Our starting design is a 68-residue minibinder, modelled against a Helicobacter site-specific integrase, possibly just one domain of it. The structures and binding effects we will see are plausible, but all are computed rather than measured.

The target: MRFYNRKGKLYLETYEGTKRVRKSLGVDDTPDNRALMYVKLGGQVDGGKIERERRAKFQQIKNAHSTSTLMSPIKVSSVVDKFLEMTLSLKPTTQRTMRAHMRRVLELLGNPTYIESINKESVLNFYIALAGRGFSRTHTRSLISCLKNFLDFSMTMDYIQANPFFKRRIQTPKPMGKQPLSPTEVSQVLELCKGDTIMRIYLTIAFLTGARVGEILALRRGDIDLERGTIRIERTISEYGEILTPKTDSSNRTISIPASLQNALKAYITQNGIQDALFPNPPGRRLNLRKQWHRLLEQCGITKRRLYCTRHTFASMMLSYGGNLLHTSATLGHNNAQITLSAYAAYIPNPQASFAPLENISLGAYQ

The starting binder: MDEDFYDDFGENIEFFFEAAEEVYKRLGEEIRRLEAEGAPEEEIEKVRKIRRNLARLREEFKEIEEMQ

Predicted complex (target, then binder):
């Protein structure tokens, strides 16, 4: 990845295989904005010009404040003051917010006096305290990012020898493909897993509801109303096997399901004598379907996808083939249709309300 | 914009996941130690709640990674 300037605006250039992909970052191309975006992208951008500019900014701050501190313990308050200098070019409200975030980060670290007392254990204790506070997801992300950036700054200033957790990255890991499957590809995958009862019902639910992996694997017989043709989503199972109830109202939802899924569920429930749990999650764990998923894709000649791609595929099919945006957004558990629009706008040619996009998928043996 | 300054999915997500794995394990060990010592159920449940909250944060951040 690399930055470039187009008509005074900052753009990002990336590659998906051999194809060049370009997107606007929505800011003017200035040295401060490049440094900010480099930090925001986690150093995944080409380290040439941008890394030199970020290091030059940190070095400028270092040179303005340097020299006598190497011989005595360095107070955290002094390091914080220097760190917050990078915000002076930002709006006053942003500067106040970042000071507030930094103050909370110090509190969660145990209010250390000297920078040398911040180590791996301090960071682990920060996460314990953070998990105990019950902040919103957005605030939690801000505090984690604030801590990381502060530790990176402190390393750049030579106050700590390494960021306690971070490996420096020179290049981006190769991503899995994110393209949704076509209806034909969905039908091929479902036919190929015909002999795997668990995998087949899992994928049928996933492709026809867009529900999250943990939401599907936490389903119980009582969540399924075959008379009304609905599934109630009100819990998830984590990879650690923890049953979690959603903290947001939009995550709790009742999904209408097409007749093809109703028939598949009826057959599965009857044939397997399902009394309660739909899926056999191991004690202390969640059922792991990733190896089977990747084998199915390979056998179909489909490039590797994360299992979450079933949700992208549902959204794509609904929106590409005339599904209603508000209905699709509600089914996905988005409390604002703008979230769905931001993620899938490219798939909205001519919307129609219904499950008609899903009716093109062949389920075969469930009939 | 304020959220955009910190919005760094690559390294921020990796930073969190690595620490979360170790914290989740340590909290499990602490729960087992408290149970073996016969500690009050209230104390044990406080640690269990923190451990569940950590698992929830991990699932939420995993979804952010999946949306990239």
């Amino acid at each position: 990845m690399r930055f470039y300037n187009r008509k005074g605006k900052l753009y990002l250039e990336t590659y998906e295989g051999t194809k060049r992909v370009r997107k606007s970052l929505g800011v003017d191309d200035t040295p401060d904005n490049r440094a900010l975006m480099y930090v925001k992208l986690g150093g995944q951008v080409d380290g040439g010009k941008i890394e030199r500019e970020r290091r030059a900014k940190f070095q400028q701050i270092k040179n303005a404040h340097s020299t006598s501190t190497l011989m005595s313990p360095i107070k955290v308050s002094s390091v914080v003051d220097k760190f917050l200098e990078m915000t002076l070019s930002l709006k006053p409200t942003t500067q106040r917010t970042m000071r507030a975030h930094m103050r909370r980060v110090l509190e969660l670290l145990g209010n250390p006096t000297y920078i040398e007392s911040i180590n791996k254990e301090s960071v682990l204790n920060f996460y314990i305290a953070l998990a105990g506070r019950g902040f919103s997801r957005t605030h939690t992300r801000s505090l984690i990012s604030c801590l990381k950036n502060f530790l990176d700054f402190s390393m750049t200033m030579d106050y700590i020898q390494a960021n306690p957790f971070f490996k420096r990255r020179i290049q981006t890991p190769k991503p899995m493909g994110k393209q949704p499957l076509s209806p034909t590809e969905v039908s091929q995958v479902l036919e190929l897993c015909k002999g795997d009862t668990i995998m087949r019902i899992y994928l049928t639910i996933a492709f026809l509801t867009g529900a999250r992996v943990g939401e599907i694997l936490a389903l119980r017989r009582g969540d399924i109303d075959l008379e009304r043709g609905t599934i109630r989503i009100e819990r998830t199972i984590s990879e650690y096997g923890e049953i979690l109830t959603p903290k947001t109202d939009s995550s709790n939802r009742t999904i209408s399901i097409p007749a093809s899924l109703q028939n598949a569920l009826k057959a599965y429930i009857t044939q397997n004598g399902i009394q309660d749990a739909l899926f056999p999650n191991p004690p202390g764990r969640r059922l792991n379907l990733r190896k089977q998923w990747h084998r199915l894709l390979e056998q179909c000649g489909i490039t590797k996808r994360r299992l979450y791609c079933t949700r992208h595929t549902f959204a794509s099919m609904m929106l590409s083939y005339g599904g209603n945006l508000l209905h699709t957004s509600a089914t996905l558990g988005h409390n604002n249709a703008q979230i769905t629009l931001s993620a899938y706008a490219a798939y909205i040619p001519n919307p129609q309300a219904s499950f008609a996009p899903l009716e093109n998928i062949s389920l075969g043996a469930y009939q | 914009m304020d959220e955009d300054f910190y919005d760094d999915f690559g390294e921020n997500i990796e930073f969190f996941f690595e620490a979360a794995e170790e914290v989740y394990k340590r909290l499990g060990e602490e729960i087992r130690r408290l149970e073996a010592e016969g500690a009050p159920e209230e104390e044990i449940e406080k640690v269990r709640k923190i451990r569940r909250n950590l698992a929830r944060l991990r699932e939420e951040f995993k979804e952010i990674e999946e949306m990239q």

The binder has a leading loop and two helices. The loop lies by the target's Met98, Arg141 and Lys148. The first helix covers a hydrophobic patch around target Leu124, Tyr127 and Phe165, and the second carries acidic side chains toward target Arg212, Arg286 and Arg306. Every swap is in the binder.

## Round 1

We try serine in place of Glu11, phenylalanine in place of Tyr24, isoleucine in place of Phe61 and lysine in place of Ile64. The variant is predicted to bind worse than the start.

No reliable pose emerges, so we reason from the old contacts. Serine cannot keep the salt bridge to target Lys148, and phenylalanine lacks the hydroxyl that bonds to target Glu242. Isoleucine offers target Ile144 less surface, while lysine brings positive charge toward target Arg141. Any of these could matter.

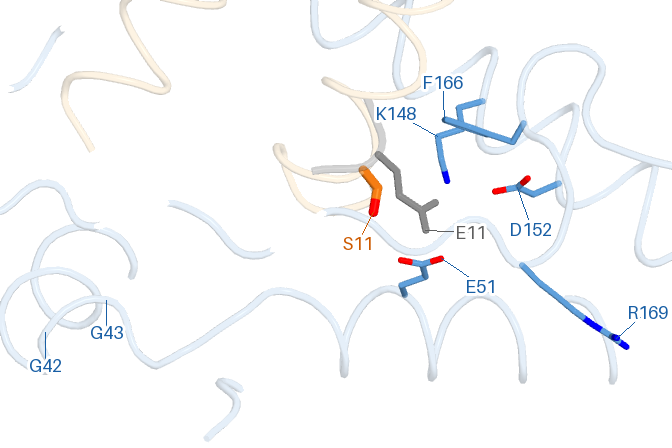
Serine in place of Glu11 near target Lys148, with the old side chain gray, the new one orange and target residues blue. The close-ups each come from a single predicted structure, whose polar contacts are dashed; the description keeps to bonds found in a majority of the models.

## Round 2

Next come tryptophan in place of Glu66 and tyrosine in place of Gln68. The pair is predicted to be harmless, with no clear gain.

The pose shifts. Tryptophan still rests against target Arg306 and Tyr308, but the salt bridge to the former goes, as does a backbone hydrogen bond to target His312. Residue 68 keeps its backbone bond to target Lys178. Aromatic packing may offset the losses. The start remains the current lead.

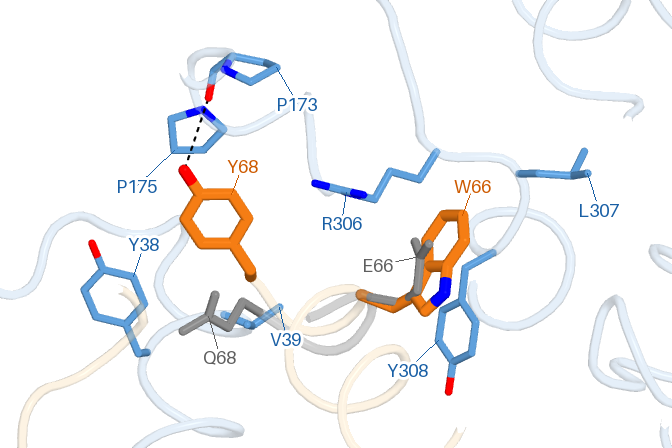
Tryptophan in place of Glu66 and tyrosine in place of Gln68, with target Arg306 and Tyr308.

## Round 3

With arginine in place of Tyr24 and aspartate in place of Glu63, the design is less likely to bind, by the model.

Its placement is uncertain. Tyr24 had laid its ring against target Tyr240, and Glu63 had bonded to target Arg212 and Tyr308. Aspartate keeps the charge but is one carbon shorter, perhaps too short to reach both.

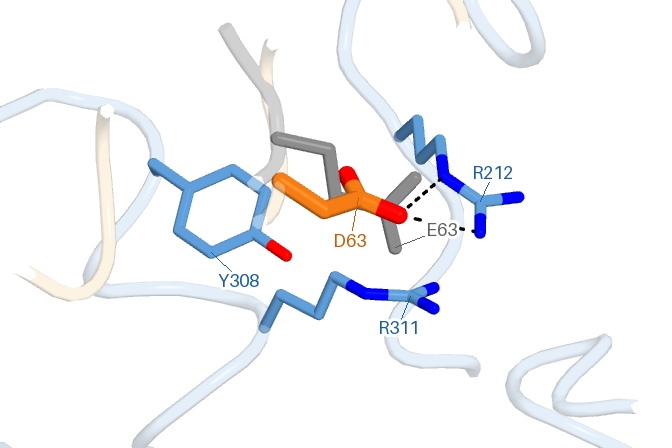
Aspartate in place of Glu63, with target Arg212, Tyr308 and Arg311.

## Round 4

Now we put tryptophan in place of Asp8, isoleucine in place of Val23, valine in place of Asn53 and isoleucine in place of Met67. Together they are predicted to be very harmful.

There is no dependable structure to inspect. The new side chains cannot make Asp8's salt bridge to target Lys148 or Asn53's hydrogen bond to the backbone of target Ala131. The isoleucines may also fit differently against target Leu124 and Tyr308.

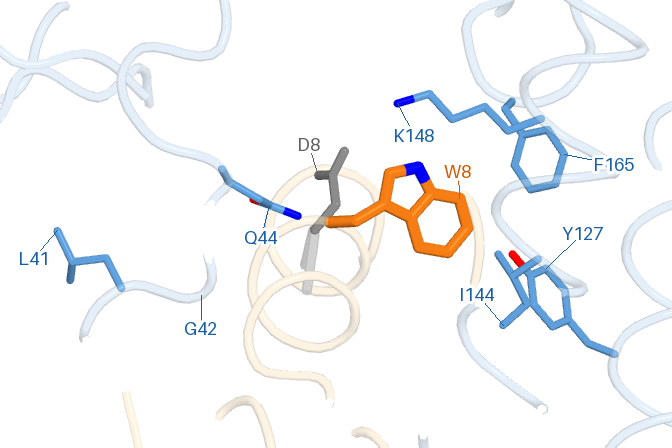
Tryptophan in place of Asp8, with target Tyr127, Lys148 and Phe165.

## Round 5

Aspartate in place of Tyr6 and glutamine in place of Glu59 give a variant predicted to bind worse.

The model cannot place it with confidence. Tyr6 had covered target Met98, an unlikely partner for a small charged group, and neutral glutamine cannot preserve Glu59's salt bridge to target Arg286.

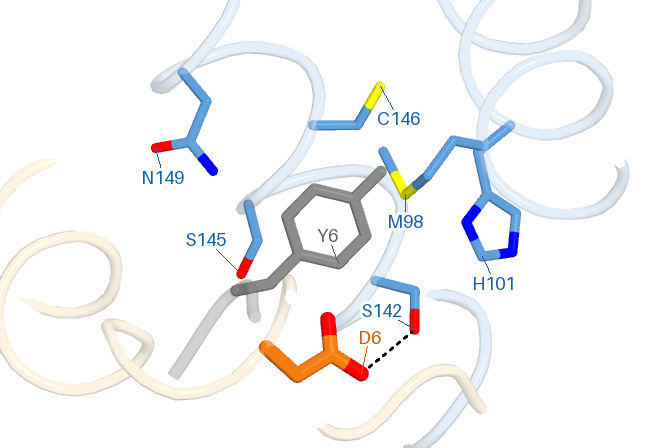
Aspartate in place of Tyr6, with target Met98, Ser142 and Ser145.

## Round 6

Here we have phenylalanine in place of Tyr6 and aspartate in place of Phe15. The combination is predicted to be helpful and becomes the current lead.

Phe6 keeps a ring on target Met98 while leaving target Ser142 and Ser145. Residue 15 had leaned on target Lys148, Phe165 and Phe166. As aspartate it still touches Phe166, and adds a hydrogen bond to the backbone of target Lys167 and a salt bridge to target Arg169. This edge of the hydrophobic patch seems to welcome an acid, though neither swap is tested alone.

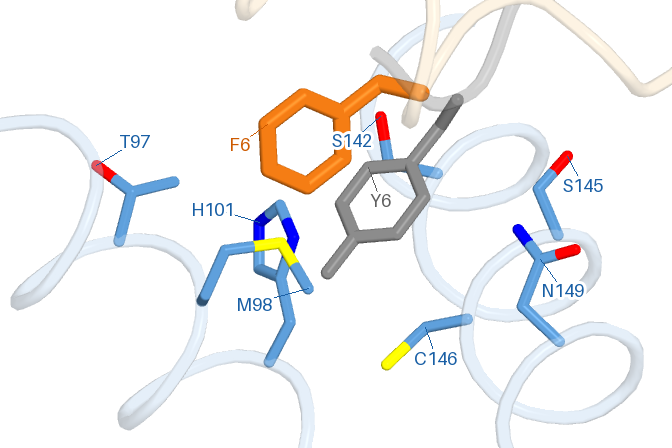
Phenylalanine in place of Tyr6, with target Met98, His101 and Ser145.

## Round 7

We take tyrosine in place of Phe6, methionine in place of Val23, leucine in place of Glu60 and aspartate in place of Glu63. Predicted binding is far worse than for the current lead.

The pose is unresolved. Tyrosine sat at position 6 in the start, so it seems an unlikely sole cause. Leucine removes an acid beside target Arg137, methionine may crowd target Leu124 and Ile128, and aspartate again shortens the reach to target Arg212.

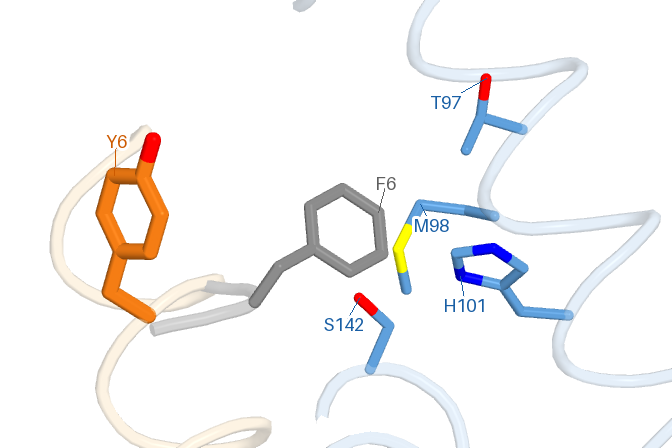
Tyrosine in place of Phe6, laid onto the earlier design's pose, with target Met98 and His101.

## Round 8

Leucine in place of Tyr24, together with arginine in place of Met67, is predicted to be very harmful.

No trustworthy pose results. Leucine has neither the ring that met target Tyr240 nor the hydroxyl for target Glu242. Arginine puts a charge where methionine lay against target Tyr308, in an already basic neighbourhood.

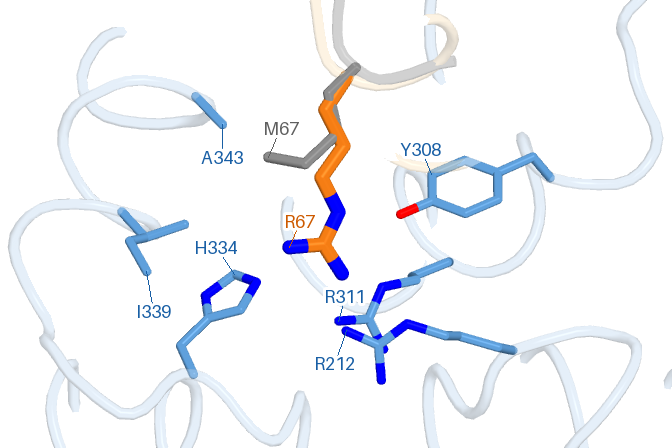
Arginine in place of Met67, laid onto the earlier design's pose, with target Arg212, Tyr308 and Arg311.

## Round 9

This round brings asparagine in place of Asp8, proline in place of Ala20, aspartate in place of Glu65 and histidine in place of Met67. By the model, the result is much less likely to bind.

Without a firm pose, we can only suggest causes. Ala20 hardly meets the target, but proline could disrupt the first helix. Shortening Glu65 may strain its salt bridges to target Lys174 and Arg306. The other swaps alter residues touching target Ser145 and Tyr308.

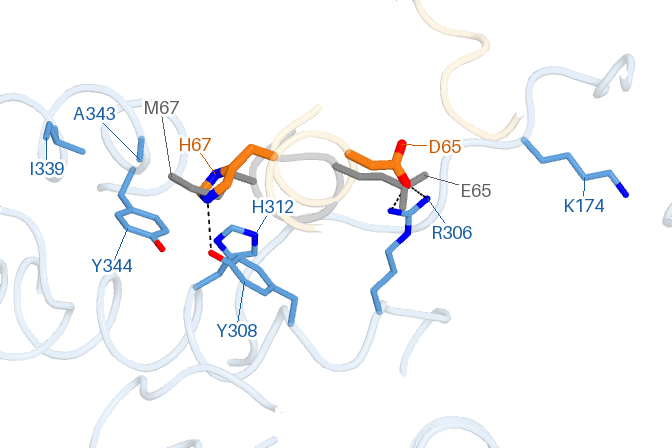
Histidine in place of Met67 and aspartate in place of Glu65, with target Lys174, Arg306 and Tyr308.

## Round 10

We introduce methionine in place of Ala20 and aspartate in place of each of Phe16, Glu60 and Glu66. This variant is predicted to bind better and takes over as the current lead.

Phe16 had packed against target Tyr127 and Ile144. Asp16 instead hydrogen-bonds to that tyrosine and forms a salt bridge with target Lys148. Met20 now reaches Tyr127 too, plausibly replacing some of the lost ring's packing. Asp60 stays beside target Arg137, while Asp66 keeps the bridge to target Arg306 and adds a backbone bond to target His312. The credit belongs to the set.

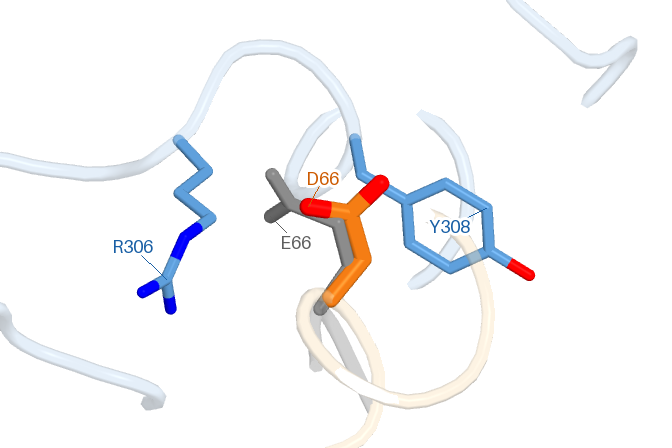
Aspartate in place of Glu66, with target Arg306 and Tyr308.

## Round 11

With phenylalanine in place of Met20 and asparagine in place of Arg26, predicted binding is worse.

Phenylalanine still contacts target Tyr127. Asparagine, however, loses the salt bridge to target Glu121 and only grazes target Leu124. That is a plausible cause, although the loop's contacts also rearrange.

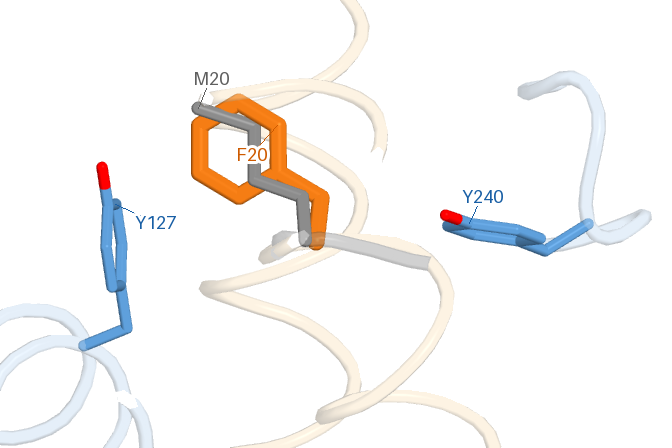
Phenylalanine in place of Met20, with target Tyr127 and Tyr240.

## Round 12

Consider glutamate in place of Asp2, lysine in place of Arg51, serine in place of Asn53 and leucine in place of Glu63. This design is predicted to bind far worse.

Its position on the target is unclear. The first two swaps are conservative and affect only glancing contacts. More suspect are serine, which may fall short of target Ala131, and leucine, which cannot make Glu63's polar bonds to target Arg212 and Tyr308.

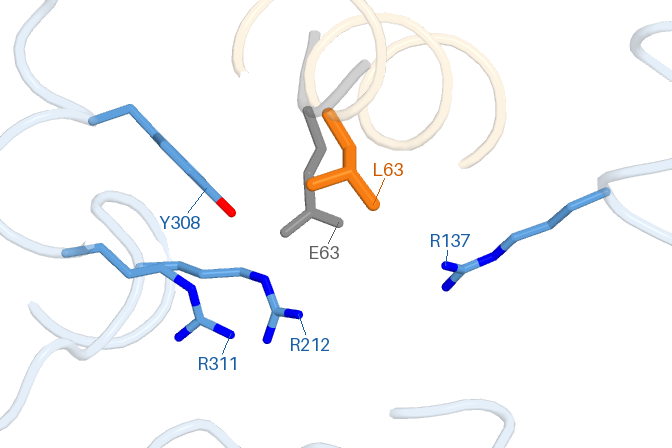
Leucine in place of Glu63, laid onto the earlier design's pose, with target Arg212 and Tyr308.

## Round 13

Now there is arginine in place of both Asp8 and Gln68. The design is more likely to bind, by the model, and becomes the current lead.

Asp8 had paired with target Arg54 but sat near the like-charged target Glu51. Arg8 forms a salt bridge to target Asp152 and a hydrogen bond to target Asn149, with backbone bonds to target Ser145 and Lys148. It lies close to the positive Arg54 and Arg55 of the target, though the binder's Glu11 now pairs with Arg54. Arg68 loses the backbone bond to target Lys178 and makes little contact, so position 8 is the likelier contributor.

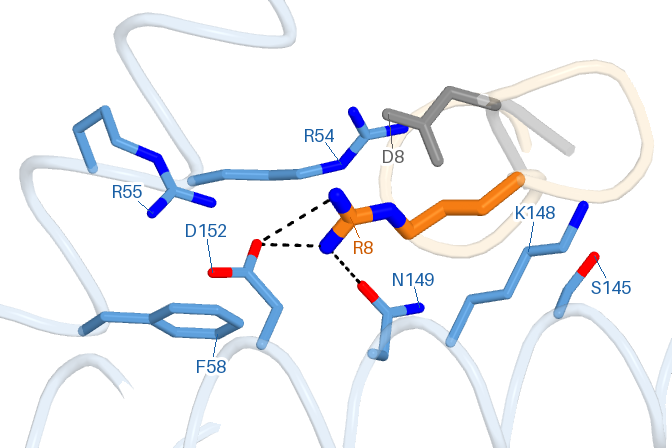
Arginine in place of Asp8, with target Arg54, Asn149 and Asp152.

## Round 14

Methionine in place of Phe5 and histidine in place of Met67 are together predicted to be harmful.

Residue 5 keeps its contacts with target Glu53, Arg54 and Lys57 but loses target Met86. Residue 67 keeps target Tyr308 but loses target His312, and the binder's Glu63 no longer hydrogen-bonds to Tyr308. Looser packing at both ends may explain the decline.

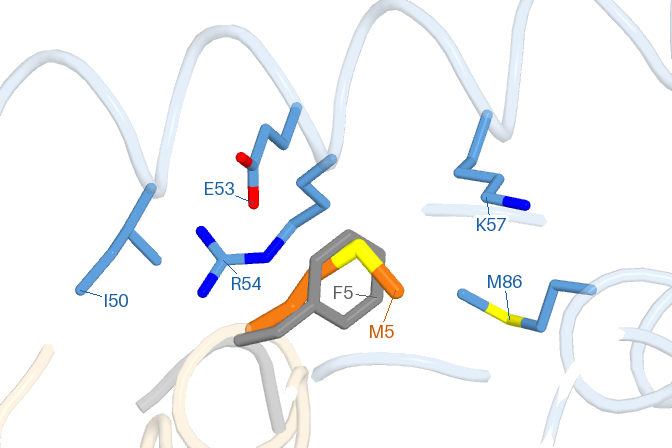
Methionine in place of Phe5, with target Arg54, Lys57 and Met86.

## The design and its lessons

The best design is that of round 13, carrying the swaps from rounds 6, 10 and 13. It has a confidently modelled interface and is predicted to bind far better than the start.

Its sequence: MDEDFFDRFGENIEDDFEAMEEVYKRLGEEIRRLEAEGAPEEEIEKVRKIRRNLARLREDFKEIEDMR

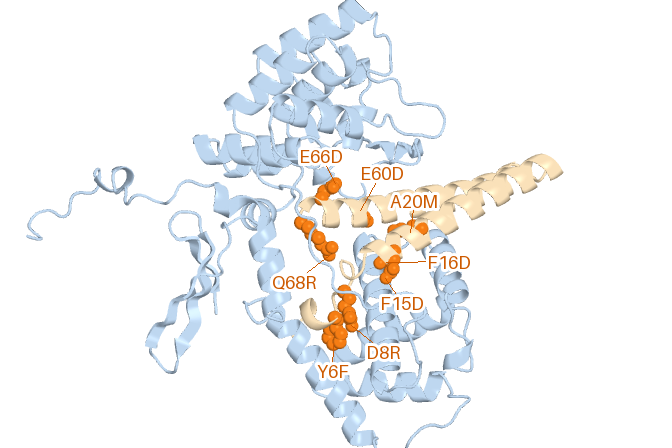
The final complex, with the target pale blue, the binder pale orange and side chains that differ from the start as orange spheres.

So what does this target want? Because the swaps came in groups, each preference is an inference. In the binder's loop, the predictions favor rings at 5 and 6 against target Met86 and Met98, and arginine at 8 reaching target Asp152. On the first helix, they favor aspartates at 15 and 16 for target Arg169 and Lys148, methionine at 20 and valine at 23 on the hydrophobic patch, tyrosine at 24 for target Tyr240 and Glu242, and arginine at 26 for target Glu121.

On the second helix, they favor asparagine at 53, methionine at 67, and acids at 59, 60 and 63 facing the target's arginines. Position 63 seems to need glutamate's length, whereas 66 is more tolerant. The predictions argue against proline within the first helix and against replacing Tyr24, Glu63 or Met67, since every variant that changes one of those three is predicted to bind worse.